Engineer: The target is ScpB, a subunit of the SMC-Scp complex from Fructilactobacillus. Its site combines a helical surface with a proline-rich loop, and the binder is a 63-residue minibinder.

Target sequence: MSISAQLEALIYAAGASGIEIKQLAQISQLSMAVVRENVVKLVEASSAADYGLVIQQNGDLVTMSTKPEYDQAVRKVLNDDDSLLTPAMLETLTIVAYQQPITRLQVDEVRGVNSSVSLKNLQSLGLIIIAGQADEPGTPNLYRTTDLFLRAFGLTDLQQLPPLPVEQPTSDGAMYPARNDDEGEPE

Starting binder: SAAMREFHRRFLRAYRSVKRGRDPEKAERDLEEWQRFGHEKLGWGPQALRMFWLYYDLEQRRR

Analyst: The binder's third helix lies against the target's helices around Leu90 to Gln99, and its first and third helices both meet the target loop from Gln160 to Pro165. Every structure and outcome here is a prediction, and none is a measurement. Each candidate is compared with the parent sequence, meaning the best design so far.

Engineer: What does leucine 58 to phenylalanine do, in the binder's third helix?

Analyst: It ranks worse and is dropped. Leu58 rests against the target's Glu91 and Ile95. Phenylalanine keeps both and reaches Val110, but the binder shifts, and its His8 loses target Leu164. The larger ring may need an adjustment that cancels any benefit of its reach.

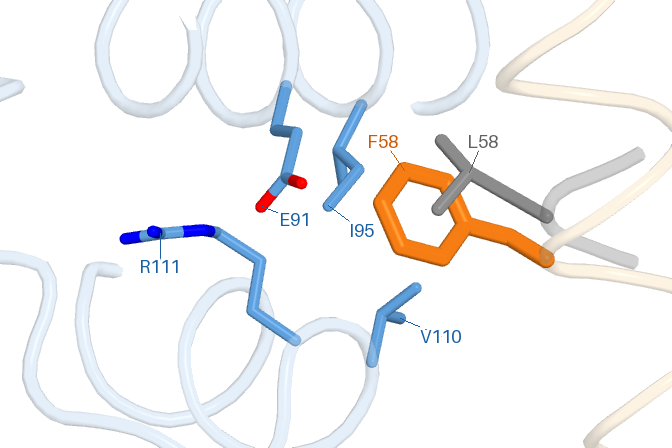
Leucine 58 to phenylalanine, with the old side chain gray, the new one orange, and target Glu91, Ile95 and Val110 blue. The close-ups each come from a single predicted structure, whose polar contacts are dashed; the description keeps to bonds found in a majority of the models.

Engineer: And arginine 16 to lysine, in the first helix?

Analyst: The ranking is about the same, so the parent sequence stays. Both side chains are positively charged, and neither makes lasting contact with the target.

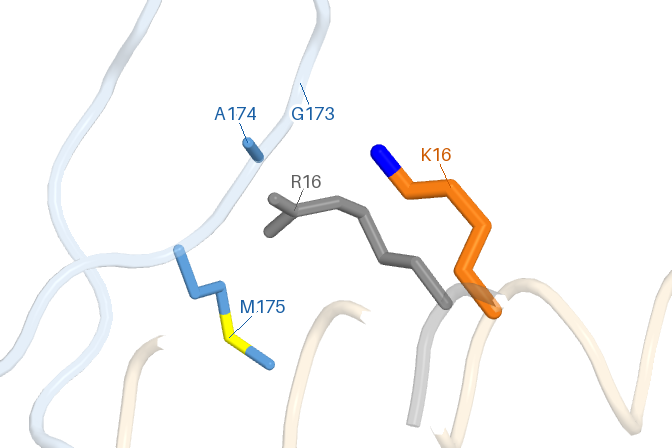
Arginine 16 to lysine, shown with target Gly173, Ala174 and Met175.

Engineer: How about histidine 8 to glutamine, in that same helix?

Analyst: This candidate is expected to be a weaker binder. His8 hydrogen-bonds to the backbone of target Pro163 and lies against Pro163, Leu164 and Pro165. Glutamine retains only the Pro165 contact, and binder Leu12 loses target Pro177. Being polar is apparently not enough to reproduce the ring's fit, so His8 stays.

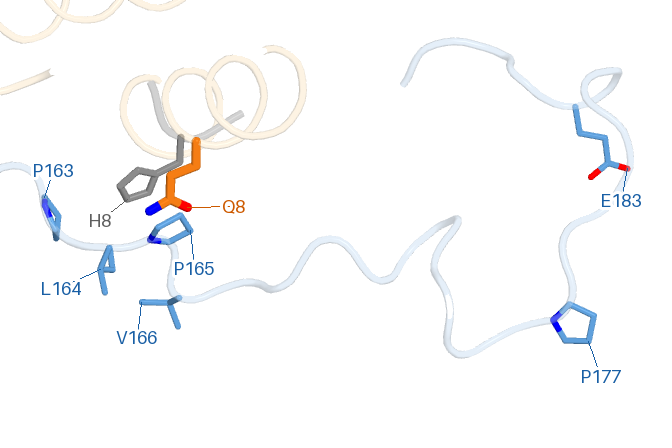
Histidine 8 to glutamine, with target Pro163, Leu164, Pro165 and Pro177.

Engineer: What about tyrosine 55 to histidine, in the third helix?

Analyst: It ranks worse and is set aside. Both rings touch the target's Thr94, Tyr98 and Leu164 and hydrogen-bond to Gln99, so the contacts don't explain the drop. Possibly a smaller, more polar ring suits this largely nonpolar patch less well.

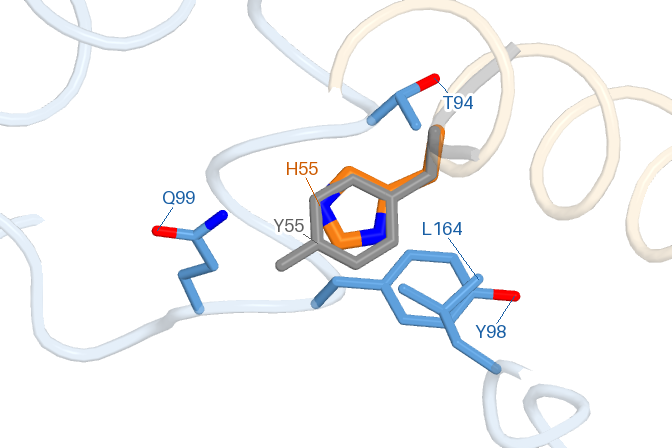
Tyrosine 55 to histidine, among target Thr94, Tyr98, Gln99 and Leu164.

Engineer: How does histidine 8 to leucine fare?

Analyst: Far worse than the parent sequence. Leucine touches target Pro165 and Pro177, but gives up Pro163 and Leu164, and its side chain cannot form the backbone hydrogen bond. Binder Tyr56 also loses target Leu164. Both replacements forfeit the bond and much of the loop packing, which suggests that histidine is valuable for supplying them together.

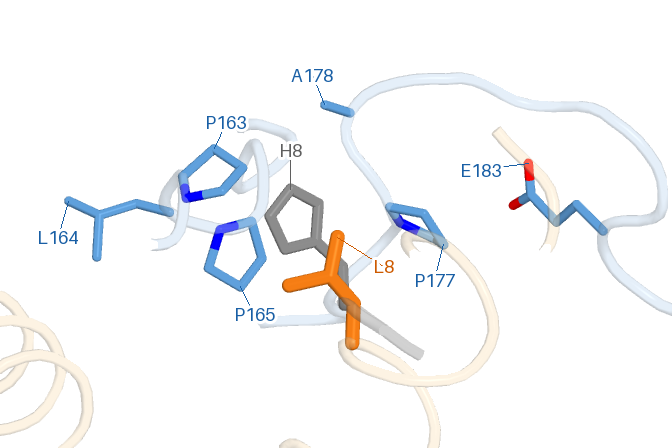
Histidine 8 to leucine, with target Pro163, Leu164, Pro165 and Pro177.

Engineer: And phenylalanine 52 to proline, in the third helix?

Analyst: That ranks far worse. Phe52 spans the target loop from Pro162 to Pro165, whereas the proline candidate cannot be placed reliably on the target. Proline lacks the backbone amide hydrogen a helix relies on, so it probably distorts the helix carrying most of the interface.

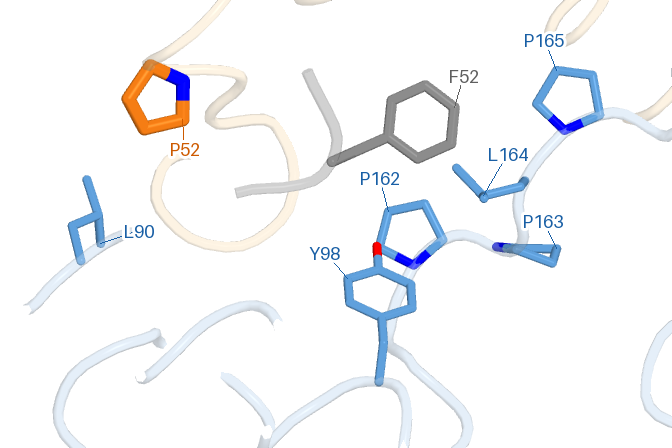
Phenylalanine 52 to proline, overlaid on the parent sequence's pose, with target Tyr98 and Pro162 through Pro165.

Engineer: What comes of arginine 62 to lysine, at the end of that helix?

Analyst: It ranks about level, and arginine stays. Arg62 leans on target Val110, while lysine only grazes it, so that contact seems to contribute little.

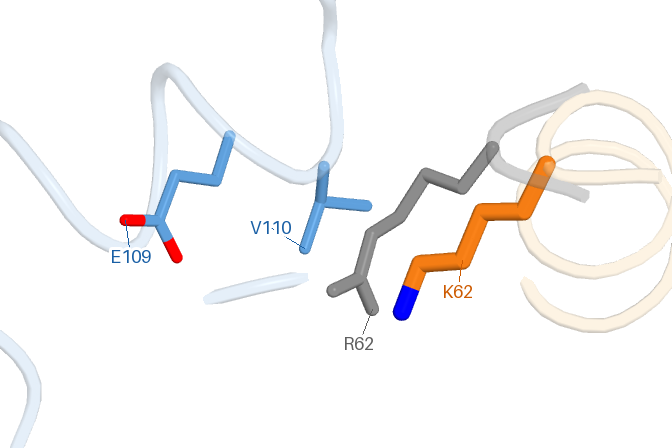
Arginine 62 to lysine, with target Glu109 and Val110.

Engineer: What about tyrosine 56 to glutamate, also in the third helix?

Analyst: The ranking hardly moves, and the edit is not kept. Tyr56 touches target Leu164 and Pro165, and glutamate keeps only Pro165. The binder resettles: its Ala48 gains target Pro162 and its Tyr55 gains target Ile95, while its His8 and Leu12 lose target Leu164 and Pro177, respectively. The gains may offset the losses.

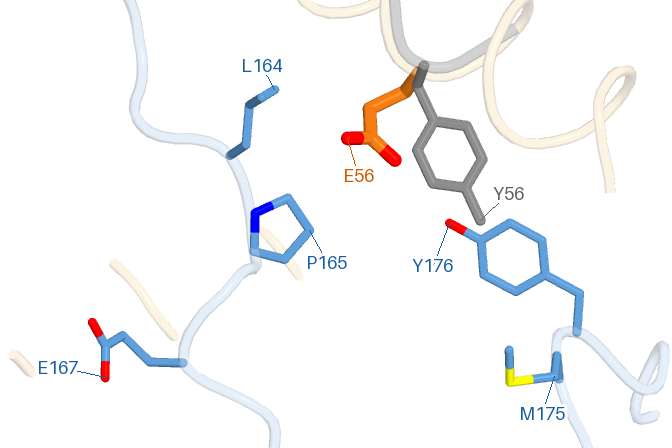
Tyrosine 56 to glutamate, with target Leu164, Pro165 and Glu167.

Engineer: How does tyrosine 55 to methionine fare?

Analyst: It ranks better and becomes the parent sequence. Methionine keeps the target's Thr94, Tyr98 and Leu164, adds Ile95, and gives up the hydrogen bond to Gln99. Elsewhere, binder His8 and Tyr56 lose target Leu164, and binder Leu12 loses target Pro177. Since histidine keeps the Gln99 bond yet ranks worse, flexible nonpolar packing probably matters more here than that bond.

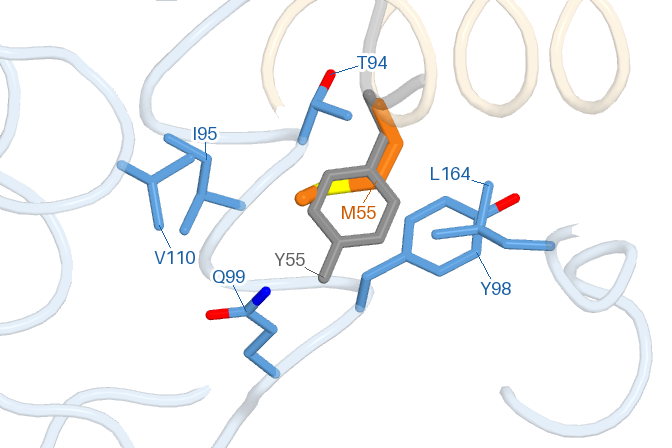
Tyrosine 55 to methionine, among target Thr94, Ile95, Tyr98, Gln99 and Leu164.

Engineer: And glutamine 60 to histidine, farther along the helix?

Analyst: It makes no real difference to the ranking, so glutamine stays. Gln60 just brushes target Glu167, and histidine just brushes target Gln168. The pose moves, but neither side chain has much hold on the target.

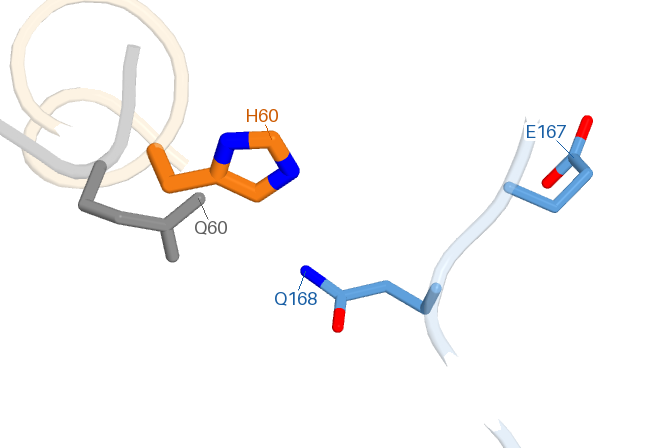
Glutamine 60 to histidine, with target Glu167 and Gln168.

Engineer: What does leucine 54 to lysine do, in the middle of that helix?

Analyst: It is expected to be a much weaker binder. Leu54 sits against the target's Leu90, Glu91 and Thr94. Lysine keeps the latter two and forms a salt bridge with Glu91, but loses Leu90. The charge pair apparently cannot repay the lost hydrophobic contact, so leucine remains.

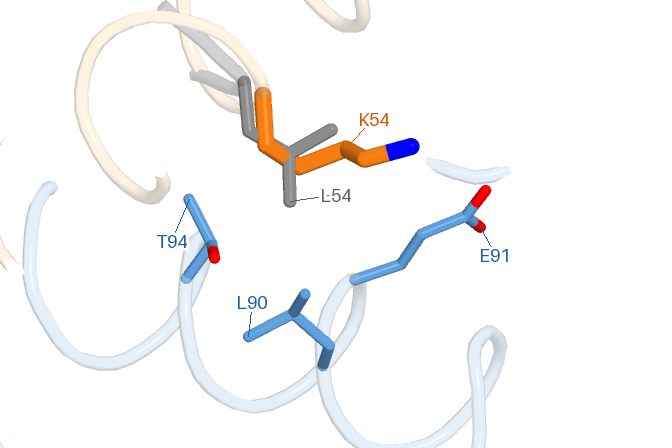
Leucine 54 to lysine, with target Leu90, Glu91 and Thr94.

Engineer: And leucine 58 to asparagine, one turn away?

Analyst: This candidate ranks far worse. Asparagine scarcely reaches target Glu91 and Ile95, which leucine covers. Binder Glu59 also loses the hydrogen bond it makes to target Gln99 in the parent sequence, though binder Met55 now touches that residue. A small polar amide is likely a poor partner for the target's Ile95.

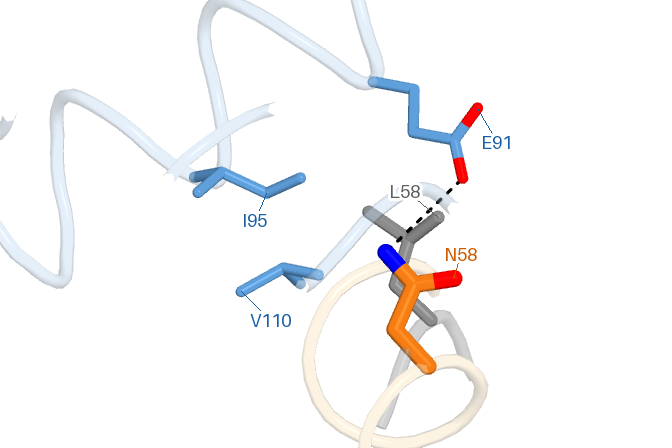
Leucine 58 to asparagine, with target Glu91, Ile95 and Val110.

Engineer: What about phenylalanine 52 to methionine?

Analyst: It is expected to be a stronger binder, and joins Met55 in the parent sequence. Phenylalanine touches all four target residues from Pro162 to Pro165, while methionine touches only Pro162 and Leu164. However, binder His8 regains target Leu164, and binder Leu12 picks up target Pro165. A flexible side chain that, unlike proline, suits a helix may let its neighbors settle against the loop.

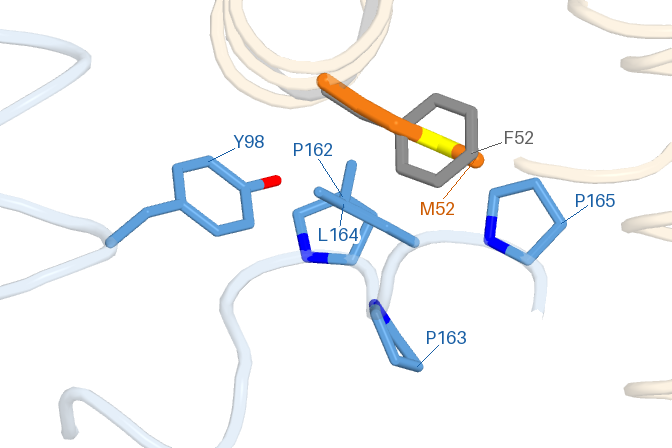
Phenylalanine 52 to methionine, with target Tyr98 and Pro162 through Pro165.

Engineer: How does arginine 63 to asparagine do, at the binder's tail?

Analyst: It ranks about the same and is not carried forward. Neither residue engages the target consistently from this position beyond the helix.

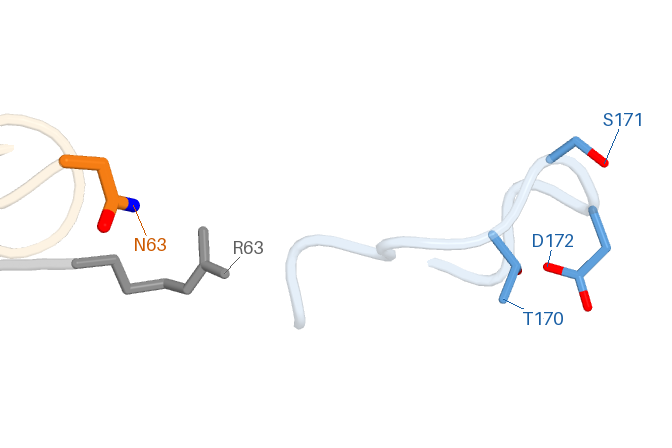
Arginine 63 to asparagine, with target Thr170, Ser171 and Asp172.

Engineer: With both methionines present, what does leucine 58 to phenylalanine do?

Analyst: Now it ranks roughly level, so leucine stays. The ring keeps target Glu91 and Ile95 and adds Val110 and Arg111. The binder again shifts: its His8 loses target Leu164, its Leu54 loses target Thr94, and its Arg61 loses a salt bridge to target Glu91. In both backgrounds, extra reach comes with losses elsewhere, though the balance differs.

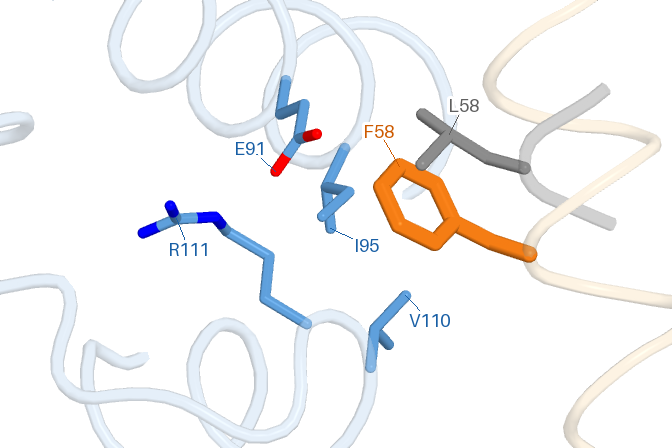
Leucine 58 to phenylalanine, with target Glu91, Ile95, Val110 and Arg111.

Engineer: And tryptophan 44 to leucine, in the loop before the third helix?

Analyst: The ranking is essentially unchanged, and tryptophan remains. Trp44 hydrogen-bonds to the backbone of target Gln160 and touches Pro162 and Pro163, whereas leucine keeps only Pro162. Binder Met51 gains target Leu161, while binder His8 and Ala48 lose target Leu164 and Pro162, respectively. The contacts don't explain why these losses cost so little.

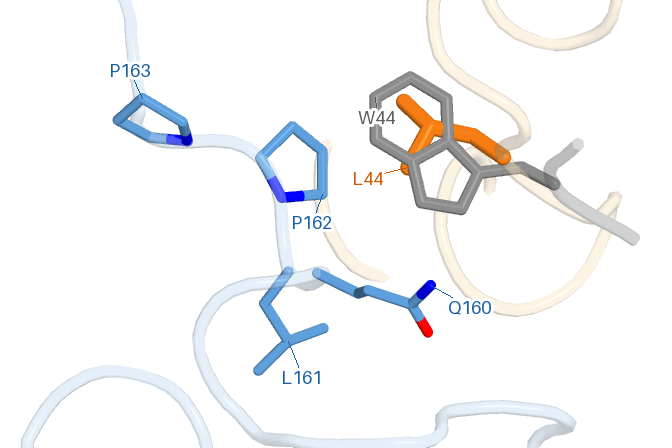
Tryptophan 44 to leucine, with target Gln160 through Pro163.

Engineer: What about arginine 61 to histidine, late in the third helix?

Analyst: It ranks on a par with the parent sequence, which stays. Arg61 forms a salt bridge with target Glu91, and histidine has no persistent contact. The bridge seems to add little, perhaps because water competes for both charges.

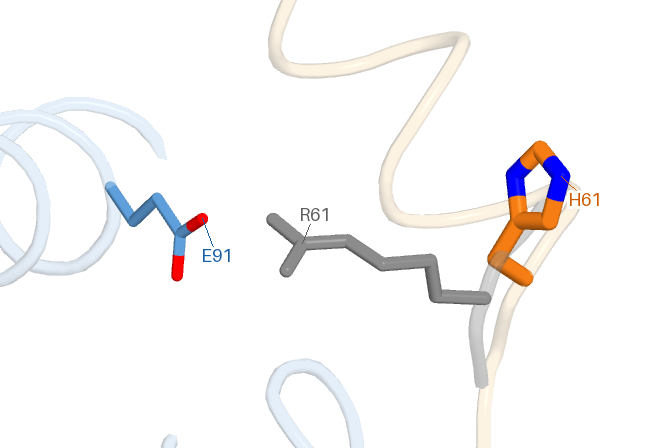
Arginine 61 to histidine, with target Glu91.

Engineer: Which design is best overall?

Analyst: The one carrying tyrosine 55 to methionine and phenylalanine 52 to methionine. It ranks far better than the start, and its interface is predicted with confidence.

Final binder: SAAMREFHRRFLRAYRSVKRGRDPEKAERDLEEWQRFGHEKLGWGPQALRMMWLMYDLEQRRR

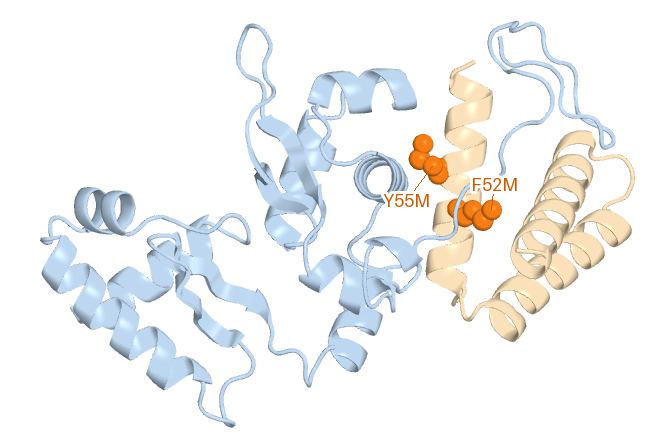
The whole final complex, with the target pale blue, the binder pale orange, and binder Met52 and Met55 as orange spheres.

Engineer: So what does this target want from a binder?

Analyst: Against the target's helices, the predictions favor a nonpolar face on the binder's third helix: Leu54 by target Leu90, Met55 among target Thr94, Ile95, Tyr98 and Leu164, and Leu58 by target Ile95. Binder Met51 extends that face toward target Phe149 and Phe153, although no edit tests it. Along the target's proline-rich loop, they favor flexible Met52 and the His8 ring, which both packs there and hydrogen-bonds to the backbone of target Pro163.

Binder positions 16, 44, 56 and 60 through 63 each tolerate the one replacement tried, and phenylalanine at 58 offers no gain. The predictions argue for avoiding proline at 52, glutamine or leucine at 8, and charged or polar replacements on the nonpolar face, namely lysine at 54, histidine at 55 and asparagine at 58, even where these offer a salt bridge or hydrogen bond.